# Fitting a nanobody to a charged and hydrophobic site on a BMC domain

The site on this BMC domain-containing protein from Oscillospiraceae posed a mixed chemical problem. Hydrophobic side chains lay among charged ones, beside a loop with exposed backbone, so a nanobody had to cover nonpolar surface without stranding polar groups. All structures and binding effects described here were computed, and none was measured.

Target sequence: MRKEADRTDVLSAKRTAMVKCTVISRPSQSVVQMLSRKICDRELRERLRLEPPDAVGICQGSVLEMMEAGDIAEKASGVTAGELGGSCPQHITCLAILGSISAVNAAVDAVCTKLENR

Starting nanobody: QVQLQESGGGLVQAGGSLRLSCATSTHLDRFYTMAWFRQAPGKEREFVAVLYASNGKADYANSVKNRFTISRDNAKNTVYLQMNSLKPEDTAVYYCAAVSPFRDAYDVNSYYNWGQGTQVTVSS

Backbone model:
Amino acid sequence: MRKEADRTDVLSAKRTAMVKCTVISRPSQSVVQMLSRKICDRELRERLRLEPPDAVGICQGSVLEMMEAGDIAEKASGVTAGELGGSCPQHITCLAILGSISAVNAAVDAVCTKLENR
Amino acid sequence: QVQLQESGGGLVQAGGSLRLSCATSTHLDRFYTMAWFRQAPGKEREFVAVLYASNGKADYANSVKNRFTISRDNAKNTVYLQMNSLKPEDTAVYYCAAVSPFRDAYDVNSYYNWGQGTQVTVSS
Repeated sequence: MRKEADRTDVLSAKRTAMVKCTVISRPSQSVVQMLSRKICDRELRERLRLEPPDAVGICQGSVLEMMEAGDIAEKASGVTAGELGGSCPQHITCLAILGSISAVNAAVDAVCTKLENR
Repeated sequence: QVQLQESGGGLVQAGGSLRLSCATSTHLDRFYTMAWFRQAPGKEREFVAVLYASNGKADYANSVKNRFTISRDNAKNTVYLQMNSLKPEDTAVYYCAAVSPFRDAYDVNSYYNWGQGTQVTVSS
């Protein structure tokens, strides 16, 4: 009899979108250039051209998850978040998290922790 | 290119309070992390407090925790450092500084927008 396990699995499946995150410390000039082309926020792109960030976190998931991730990241530490533009098949997008190495690590940890709890 | 001007320094007895102000030439948006540093004679400039632009949260050096409070008033383009329970060890020139959120807020070498400084002297 699988009645309670099946119901739990269905509710978990509604929230089991996979979020992938990585942190790049001291990103190369080529990575900074890609970010300066892909970040949707014009002010953030312009600031990035003036000075590279000490680190960048990149998170991938659904549009809904990345909106929540942006809020979580900016509340967790002194980072600035922005969506990465481009083609987005199946409602998948990316979020860039820019800041110091320690601030980006803290923000990414907060995002992963909160979004992995389904 | 933000211009920074500190004020509010002076002579105060140990246990007293003082509020420093840092006037900025422009509106402080999400790209201006604001900090206070201090330099005692013969020492390097050291971190005191930071106020993050993105979330409005503050952090402090252990030596000033629970005694100092950093804040800002966006309507007045001013950042404050409220210093309570002052000790002779707090005697220094206090500097306001600004940097983008891309840099390490605790590292003095991250900052290239500094005010002129204001002297705080705490007598015993």

Numbering runs sequentially along each chain and follows no antibody scheme. Mutated residues are always the nanobody's, and their contact partners the target's. Each step was compared with the working design, the best sequence up to that point.

## Step 1: Ser54→Asn, Pro101→Tyr, Phe102→Leu

Ser54 in CDR2 hydrogen-bonded to the Val79 backbone. In CDR3, Pro101 grazed Gly78, Thr80 and the target's Leu98 to Ser100. Phe102 nestled among Leu44, Arg47, Leu48, Glu51, Pro53 and Leu98, with a main-chain hydrogen bond to Asp54.

The sequence containing these mutations was predicted to bind far more loosely, and could not be placed reliably. Leucine may have underfilled the ring's pocket, or tyrosine crowded its edge.

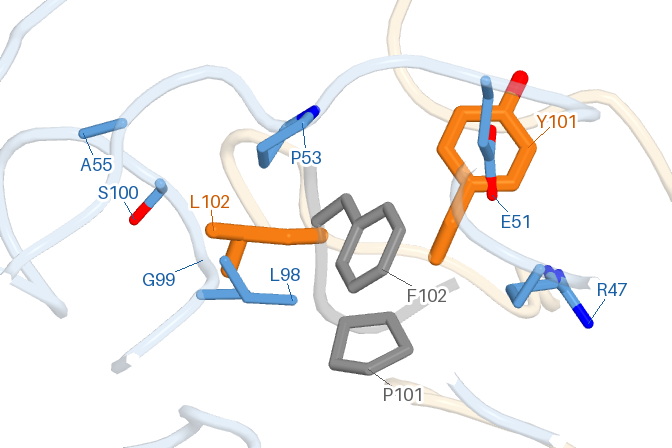
Phe102→Leu and Pro101→Tyr overlaid on the earlier pose near target Arg47, Pro53 and Leu98, with old side chains gray, new ones orange and target residues blue. Here and below, any dashes link polar atoms that lie close in one sampled model; the text follows the consensus of the predictions, so the two can differ.

## Step 2: Pro101→Gln, Phe102→Lys, Arg103→Leu

Beside the lightly engaged Pro101 and the pocketed Phe102, Arg103 formed salt bridges with Glu51 and Asp54.

The change seemed to hurt predicted binding badly, leaving no trustworthy pose. It probably reversed the pattern the site needed, offering charge to a hydrophobic pocket and hydrocarbon to carboxylates.

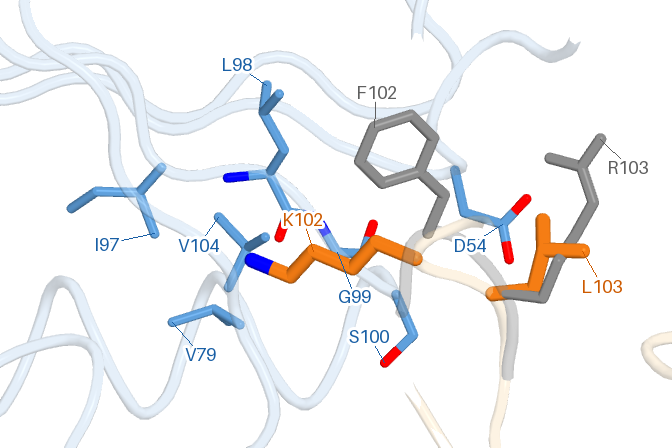
Phe102→Lys and Arg103→Leu overlaid on the earlier pose near target Asp54, Val79 and Leu98.

## Step 3: Arg30→Tyr, Ser54→Leu, Asn55→Trp

Arg30 in CDR1 paired with Asp41 and Glu43. Ser54 hydrogen-bonded to the backbone of Val79, and Asn55 to that of Glu74 and Ser77.

The predicted call was a large reduction in binding, with placement uncertain. Losing a charge and replacing small polar groups with bulk could both have contributed.

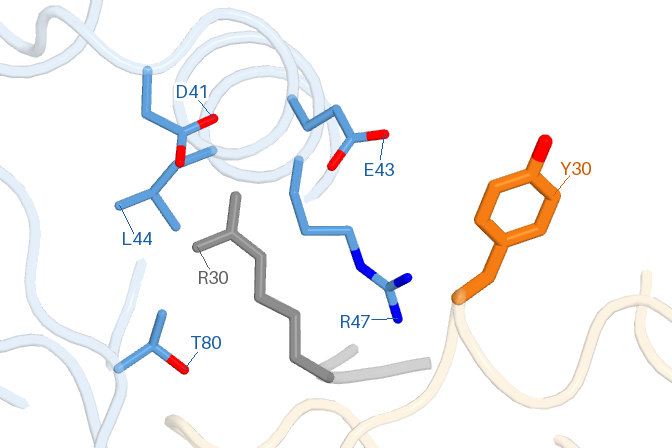
Arg30→Tyr overlaid on the earlier pose near target Asp41, Glu43 and Arg47.

## Step 4: Pro101→Thr, Val108→Pro

Pro101 only skimmed the surface around Gly78 and Leu98, and Val108 in CDR3 had no lasting partner.

For this variant, predicted binding deteriorated sharply. The nanobody shifted, bringing Thr101 against Leu50 and Glu51, with a hydrogen bond to the latter, while Pro108 stayed clear. Its Tyr32 gained contacts with Gly78 and Gly99, but Arg30 lost its salt bridges and Phe31 left Glu43, apparently a poor trade.

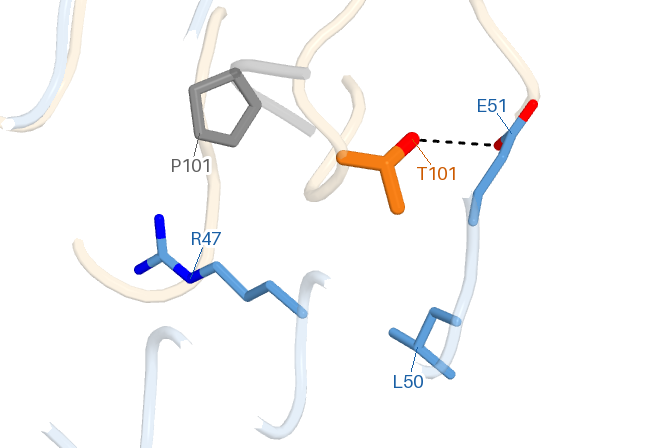
Pro101→Thr near target Arg47, Leu50 and Glu51, with the old binder overlaid on the new pose.

## Step 5: Pro101→Thr, Tyr106→Arg

Pro101 again started at the pocket's edge, and Tyr106 in CDR3 made no persistent contact.

The sequence containing this pair was predicted to bind more loosely. In a shifted pose, Thr101 again met Leu50 and Glu51, and Arg106 found no partner. Arg30 gained a backbone hydrogen bond with Arg47 but lost Asp41, and Phe31 left Glu43 and Leu44. Loosening CDR1 plausibly outweighed the gains.

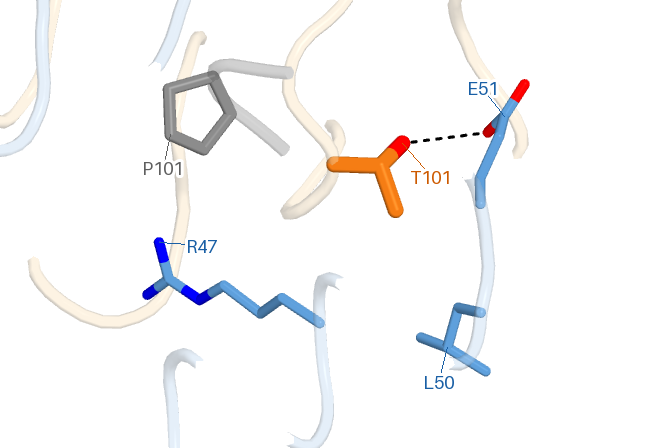
Pro101→Thr beside target Arg47, Leu50 and Glu51, with the old binder superimposed on the new pose.

## Step 6: Tyr52→Ile, Val108→Pro

Tyr52 in CDR2 rested on Gly78, while Val108 lay away from the interface.

The change seemed to help predicted binding, and this became the working design. Ile52 kept the Gly78 contact and Pro108 made none, so contacts did not explain the gain. A compact side chain may have suited the flat glycine surface, or proline may have stiffened CDR3.

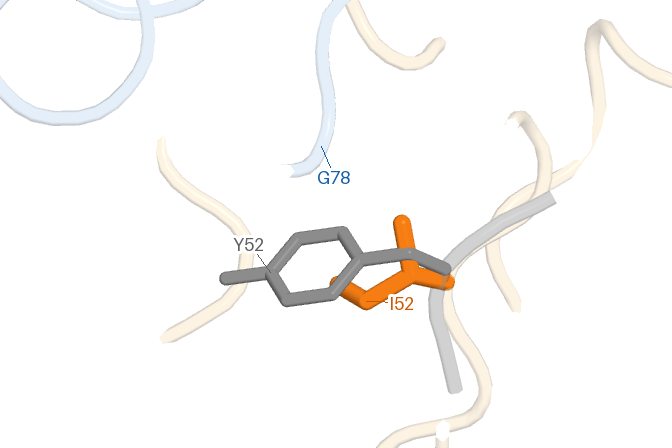
Tyr52→Ile beside target Gly78.

## Step 7: Ala58→Thr, Pro101→Thr, Tyr111→Asp

Neither Ala58 in CDR2 nor Tyr111 in CDR3 engaged the target consistently, and Pro101 only brushed it.

The prediction was for greatly reduced binding, without a dependable pose. So little direct contact was at stake that the cause remained obscure.

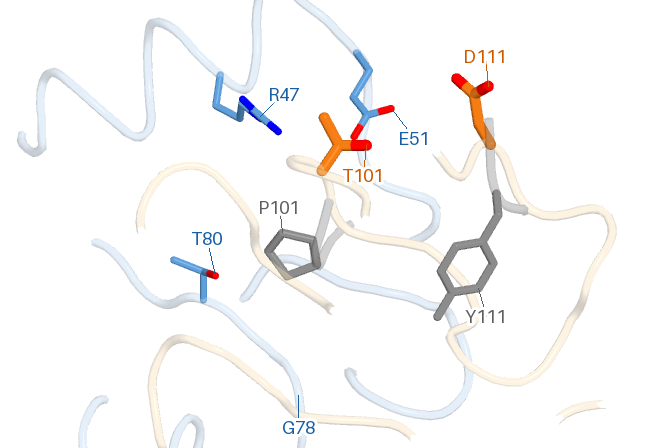
Pro101→Thr and Tyr111→Asp overlaid on the earlier pose, with target Arg47, Glu51, Gly78 and Thr80.

## Step 8: Ser100→Arg, Phe102→Trp, Arg103→Tyr

The nanobody's Ser100 hydrogen-bonded to Glu51, Phe102 filled its pocket, and Arg103 lay against Glu51 while pairing with Asp54.

For this variant, computed binding fell steeply and no convincing complex emerged. Larger side chains may have crowded the CDR3 tip, and tyrosine could not replace the salt bridge.

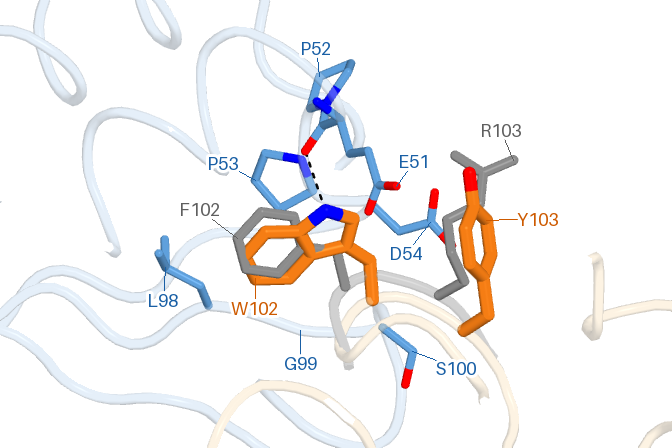
Phe102→Trp and Arg103→Tyr near target Glu51, Pro53, Asp54 and Leu98.

## Step 9: Phe31→Leu, Ile52→Arg, Asp104→Phe

Phe31 in CDR1 covered Glu43, Leu44 and Arg47. Ile52 sat on Gly78, and Asp104 in CDR3 hovered near the target's Asp54 and Ser100.

The sequence containing these mutations was expected to bind far more loosely, and its orientation was unresolved. Leucine offered the helix less surface, and arginine may have fitted poorly over glycine, though neither was tested alone.

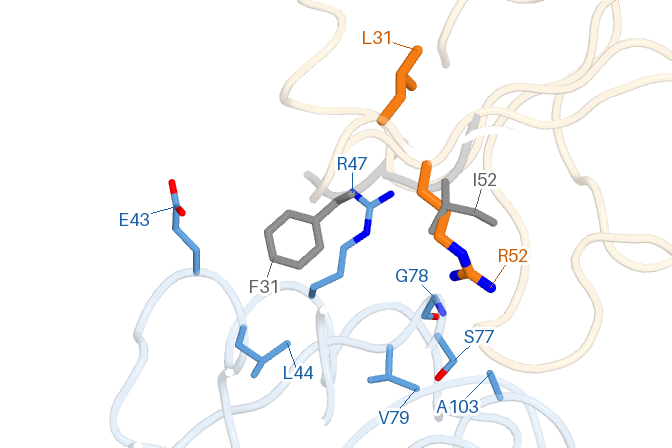
Phe31→Leu and Ile52→Arg overlaid on the earlier pose near target Glu43, Leu44, Arg47 and Gly78.

## Step 10: Thr33→Asp, Pro101→Thr, Tyr106→Arg

Thr33 in CDR1 and Tyr106 had no regular partners, and Pro101 retained its glancing contacts.

The change seemed to help in the prediction, and all three mutations entered the working design. Thr101 stayed where proline had been, and Asp33 and Arg106 did not engage the target. Elsewhere, the nanobody's Ser100 gained a hydrogen bond to Arg47, Arg103 to the Pro52 backbone and Asn55 to the Lys75 backbone. Ser54 lost Val79, and Asn55 lost Ser77.

The benefit was probably indirect. Thr101 and Arg106 had fared worse in step 5, without Asp33, Ile52 and Pro108, so their effect apparently depended on the surrounding sequence.

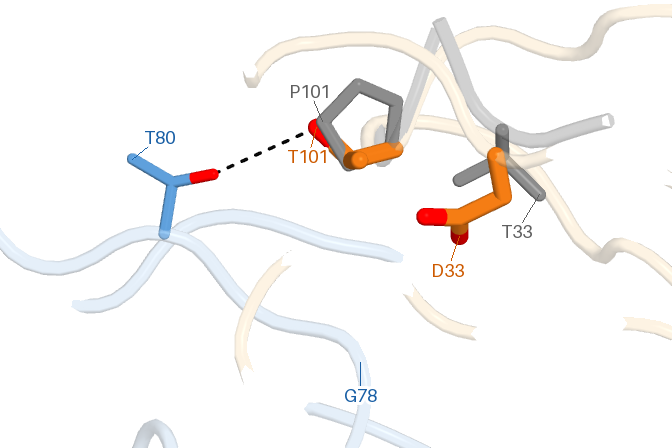
Pro101→Thr and Thr33→Asp with target Gly78 and Thr80.

## Step 11: Arg30→Tyr, Asn55→Tyr

Arg30 bridged Asp41 and Glu43, and Asn55 now hydrogen-bonded to the backbone of Glu74 and Lys75.

The predicted verdict was much weaker binding. Tyr30 merely grazed Glu43 and Thr80, while Tyr55 lay across Lys75, Ser77 and Gly78. The nanobody also lost the hydrogen bonds from Lys57 to the Lys75 backbone and from Arg103 to the Pro52 backbone. Aromatic contact seemed a poor substitute for polar pairing.

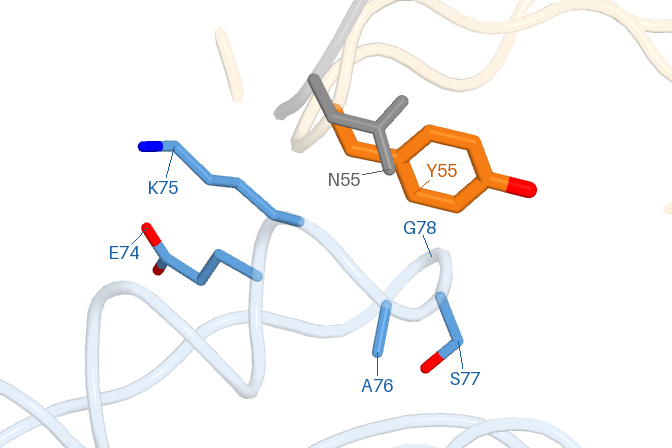
Asn55→Tyr beside target Glu74, Lys75, Ser77 and Gly78.

## Step 12: Tyr32→Thr, Phe102→Val

Tyr32 in CDR1 touched Arg47 lightly, and Phe102's contacts now included Pro52.

For this variant, modelled binding deteriorated greatly, with no credible pose. Valine was probably too short to span the pocket, although removing Tyr32 may also have unsettled CDR1.

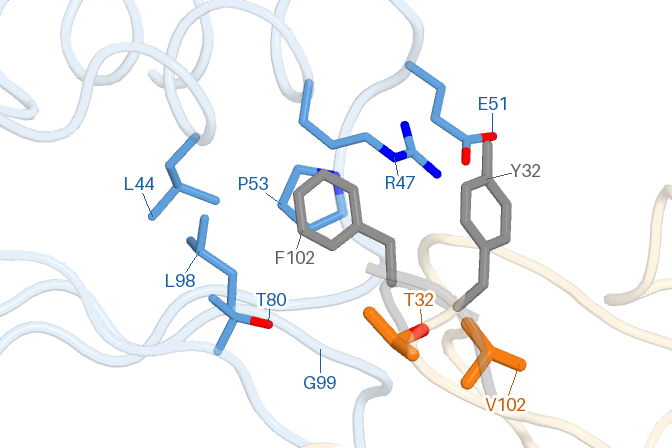
Phe102→Val and Tyr32→Thr overlaid on the earlier pose near target Leu44, Arg47, Pro53 and Leu98.

## Step 13: Phe31→Arg, Phe102→Trp, Arg103→Leu

Phe31 covered Glu43, Leu44, Arg47 and Thr80. Phe102 occupied the pocket, and Arg103 held Glu51, Asp54 and the Pro52 backbone.

The sequence containing these mutations was predicted to bind far more loosely. Trp102 stayed in the pocket and added hydrogen bonds to the target's Thr80 and Ser100, but lost Leu44 and Pro52. Arg31 contacted only Arg47, Leu103 made just fleeting contacts, and Arg30 lost Asp41. The lost salt bridges and uncovered Leu44 probably outweighed anything tryptophan added.

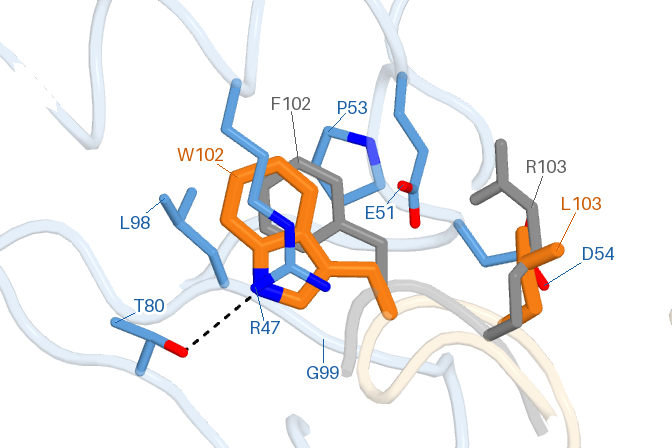
Phe102→Trp and Arg103→Leu near target Glu51, Asp54, Thr80 and Leu98.

## Step 14: Ser110→Gly, Tyr111→Asp

Both residues lay late in CDR3, without sustained target contact.

The change seemed to help predicted binding, and both mutations joined the working design. Neither new residue reached the target, but Arg103 now also lay against Asp54. The loop may have settled more favorably, though the contacts offered little explanation. Asp111, part of the unfavorable step 7, was evidently acceptable here.

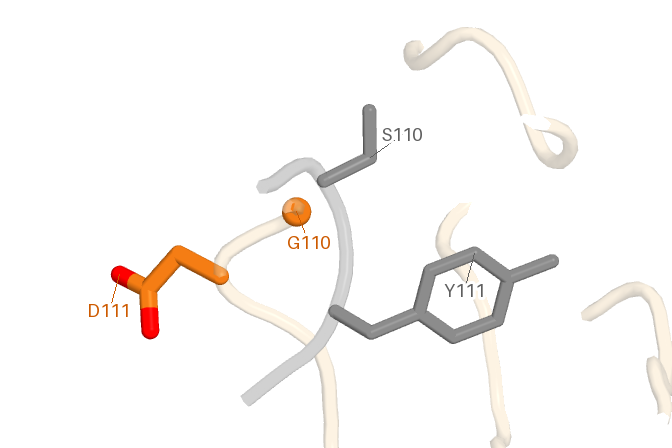
Ser110→Gly and Tyr111→Asp, with no target residue near enough to be drawn.

## Step 15: Ile52→Val, Phe102→Arg

Ile52 covered Gly78, and Phe102 sat among the target's leucines and prolines.

The computed call was a severe loss of binding, with no reliable placement. Valine was a modest trim, so the likelier cause was a positive charge entering a largely nonpolar pocket beside the target's Arg47.

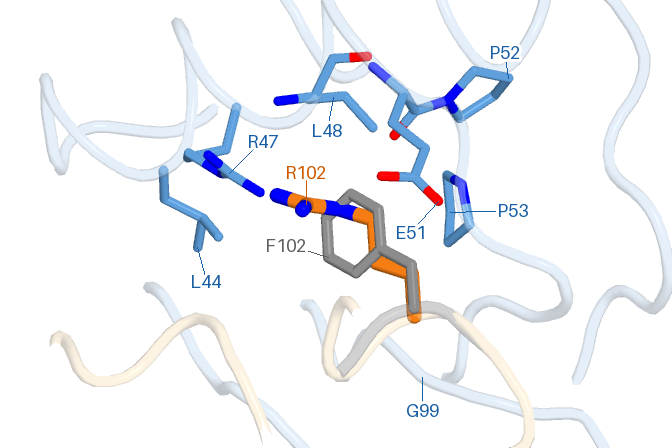
Phe102→Arg among target Leu44, Arg47, Leu48 and Pro53.

## Step 16: Asp33→Asn, Thr101→Pro, Asp111→Tyr

Asp33 and Asp111 stood clear of the target, and Thr101 skimmed the pocket's edge. The latter two positions returned to their starting residues.

For this variant, predicted binding deteriorated markedly. The mutated positions kept much the same contacts, yet the nanobody's Ser100 lost its hydrogen bond to Arg47, Asn55 its bond to Lys75, and Phe102 its contact with Pro52. This partly undid step 10, suggesting that peripheral residues helped position the contacting ones.

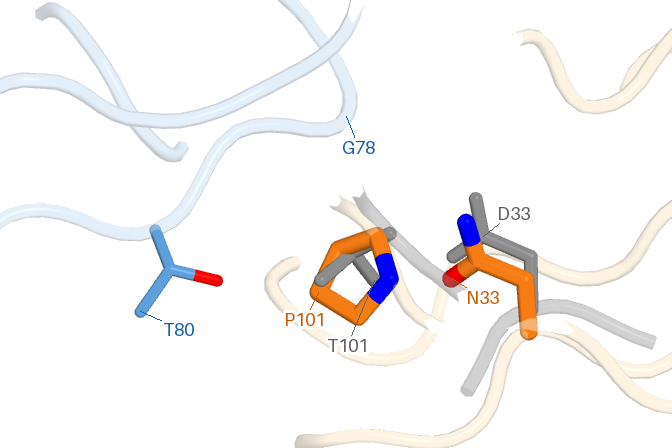
Thr101→Pro and Asp33→Asn with target Gly78 and Thr80.

## Step 17: Phe102→Glu, Arg103→Gln

Phe102 filled the pocket, and Arg103 paired with Glu51 and Asp54 while bonding to the Pro52 backbone.

The sequence containing this pair was predicted to bind far more loosely and had no well-defined pose. Glutamate probably suited neither the leucines nor the nearby carboxylates, and glutamine offered no countercharge.

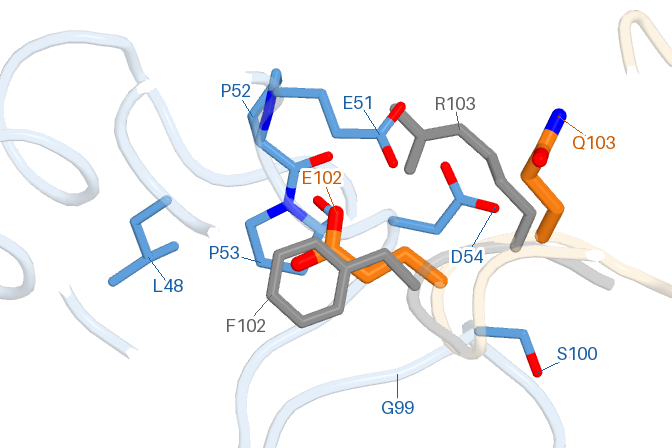
Phe102→Glu and Arg103→Gln overlaid on the earlier pose near target Leu48, Glu51, Pro53 and Asp54.

## The final design

The best design came from step 14 and carried Thr33→Asp, Tyr52→Ile, Pro101→Thr, Tyr106→Arg, Val108→Pro, Ser110→Gly and Tyr111→Asp. It was predicted to bind far better than the start, with a confidently modelled interface.

Final nanobody: QVQLQESGGGLVQAGGSLRLSCATSTHLDRFYDMAWFRQAPGKEREFVAVLIASNGKADYANSVKNRFTISRDNAKNTVYLQMNSLKPEDTAVYYCAAVSTFRDARDPNGDYNWGQGTQVTVSS

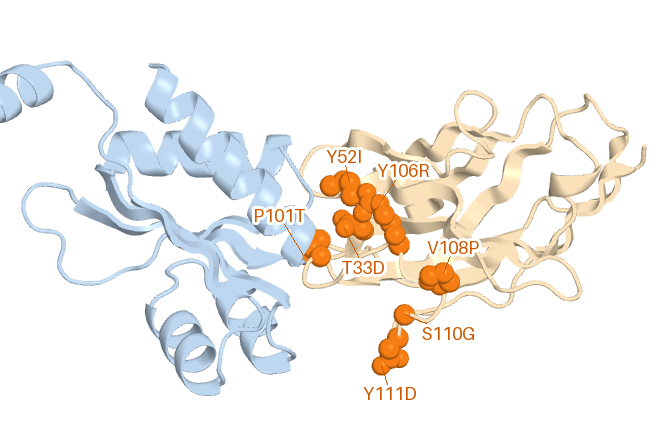
The final complex, with the target pale blue, the nanobody pale orange and side chains that differ from the start as orange spheres.

## What this target wants from a binder

The predictions favored phenylalanine at nanobody position 102, filling the pocket lined by the target's Leu44, Leu48, Pro53 and Leu98, with Phe31 covering the adjacent helix. They favored arginines on either side: Arg30 for the target's Asp41 and Glu43, and Arg103 for its Glu51 and Asp54. A small hydroxyl at nanobody position 100 served Arg47 and Glu51.

In CDR2, they favored compact, hydrophobic Ile52 over the target's Gly78, and polar Ser54, Asn55 and Lys57 bonding to the target backbone between Glu74 and Ser77.

They disfavored every variant that replaced either phenylalanine, removed either arginine's charge, or put an aromatic ring at position 55. Mutations always came in groups, so these single-position preferences remain inferences. The predicted gains came from keeping those contacts and adjusting the residues around them, in combinations that depended on the rest of the sequence.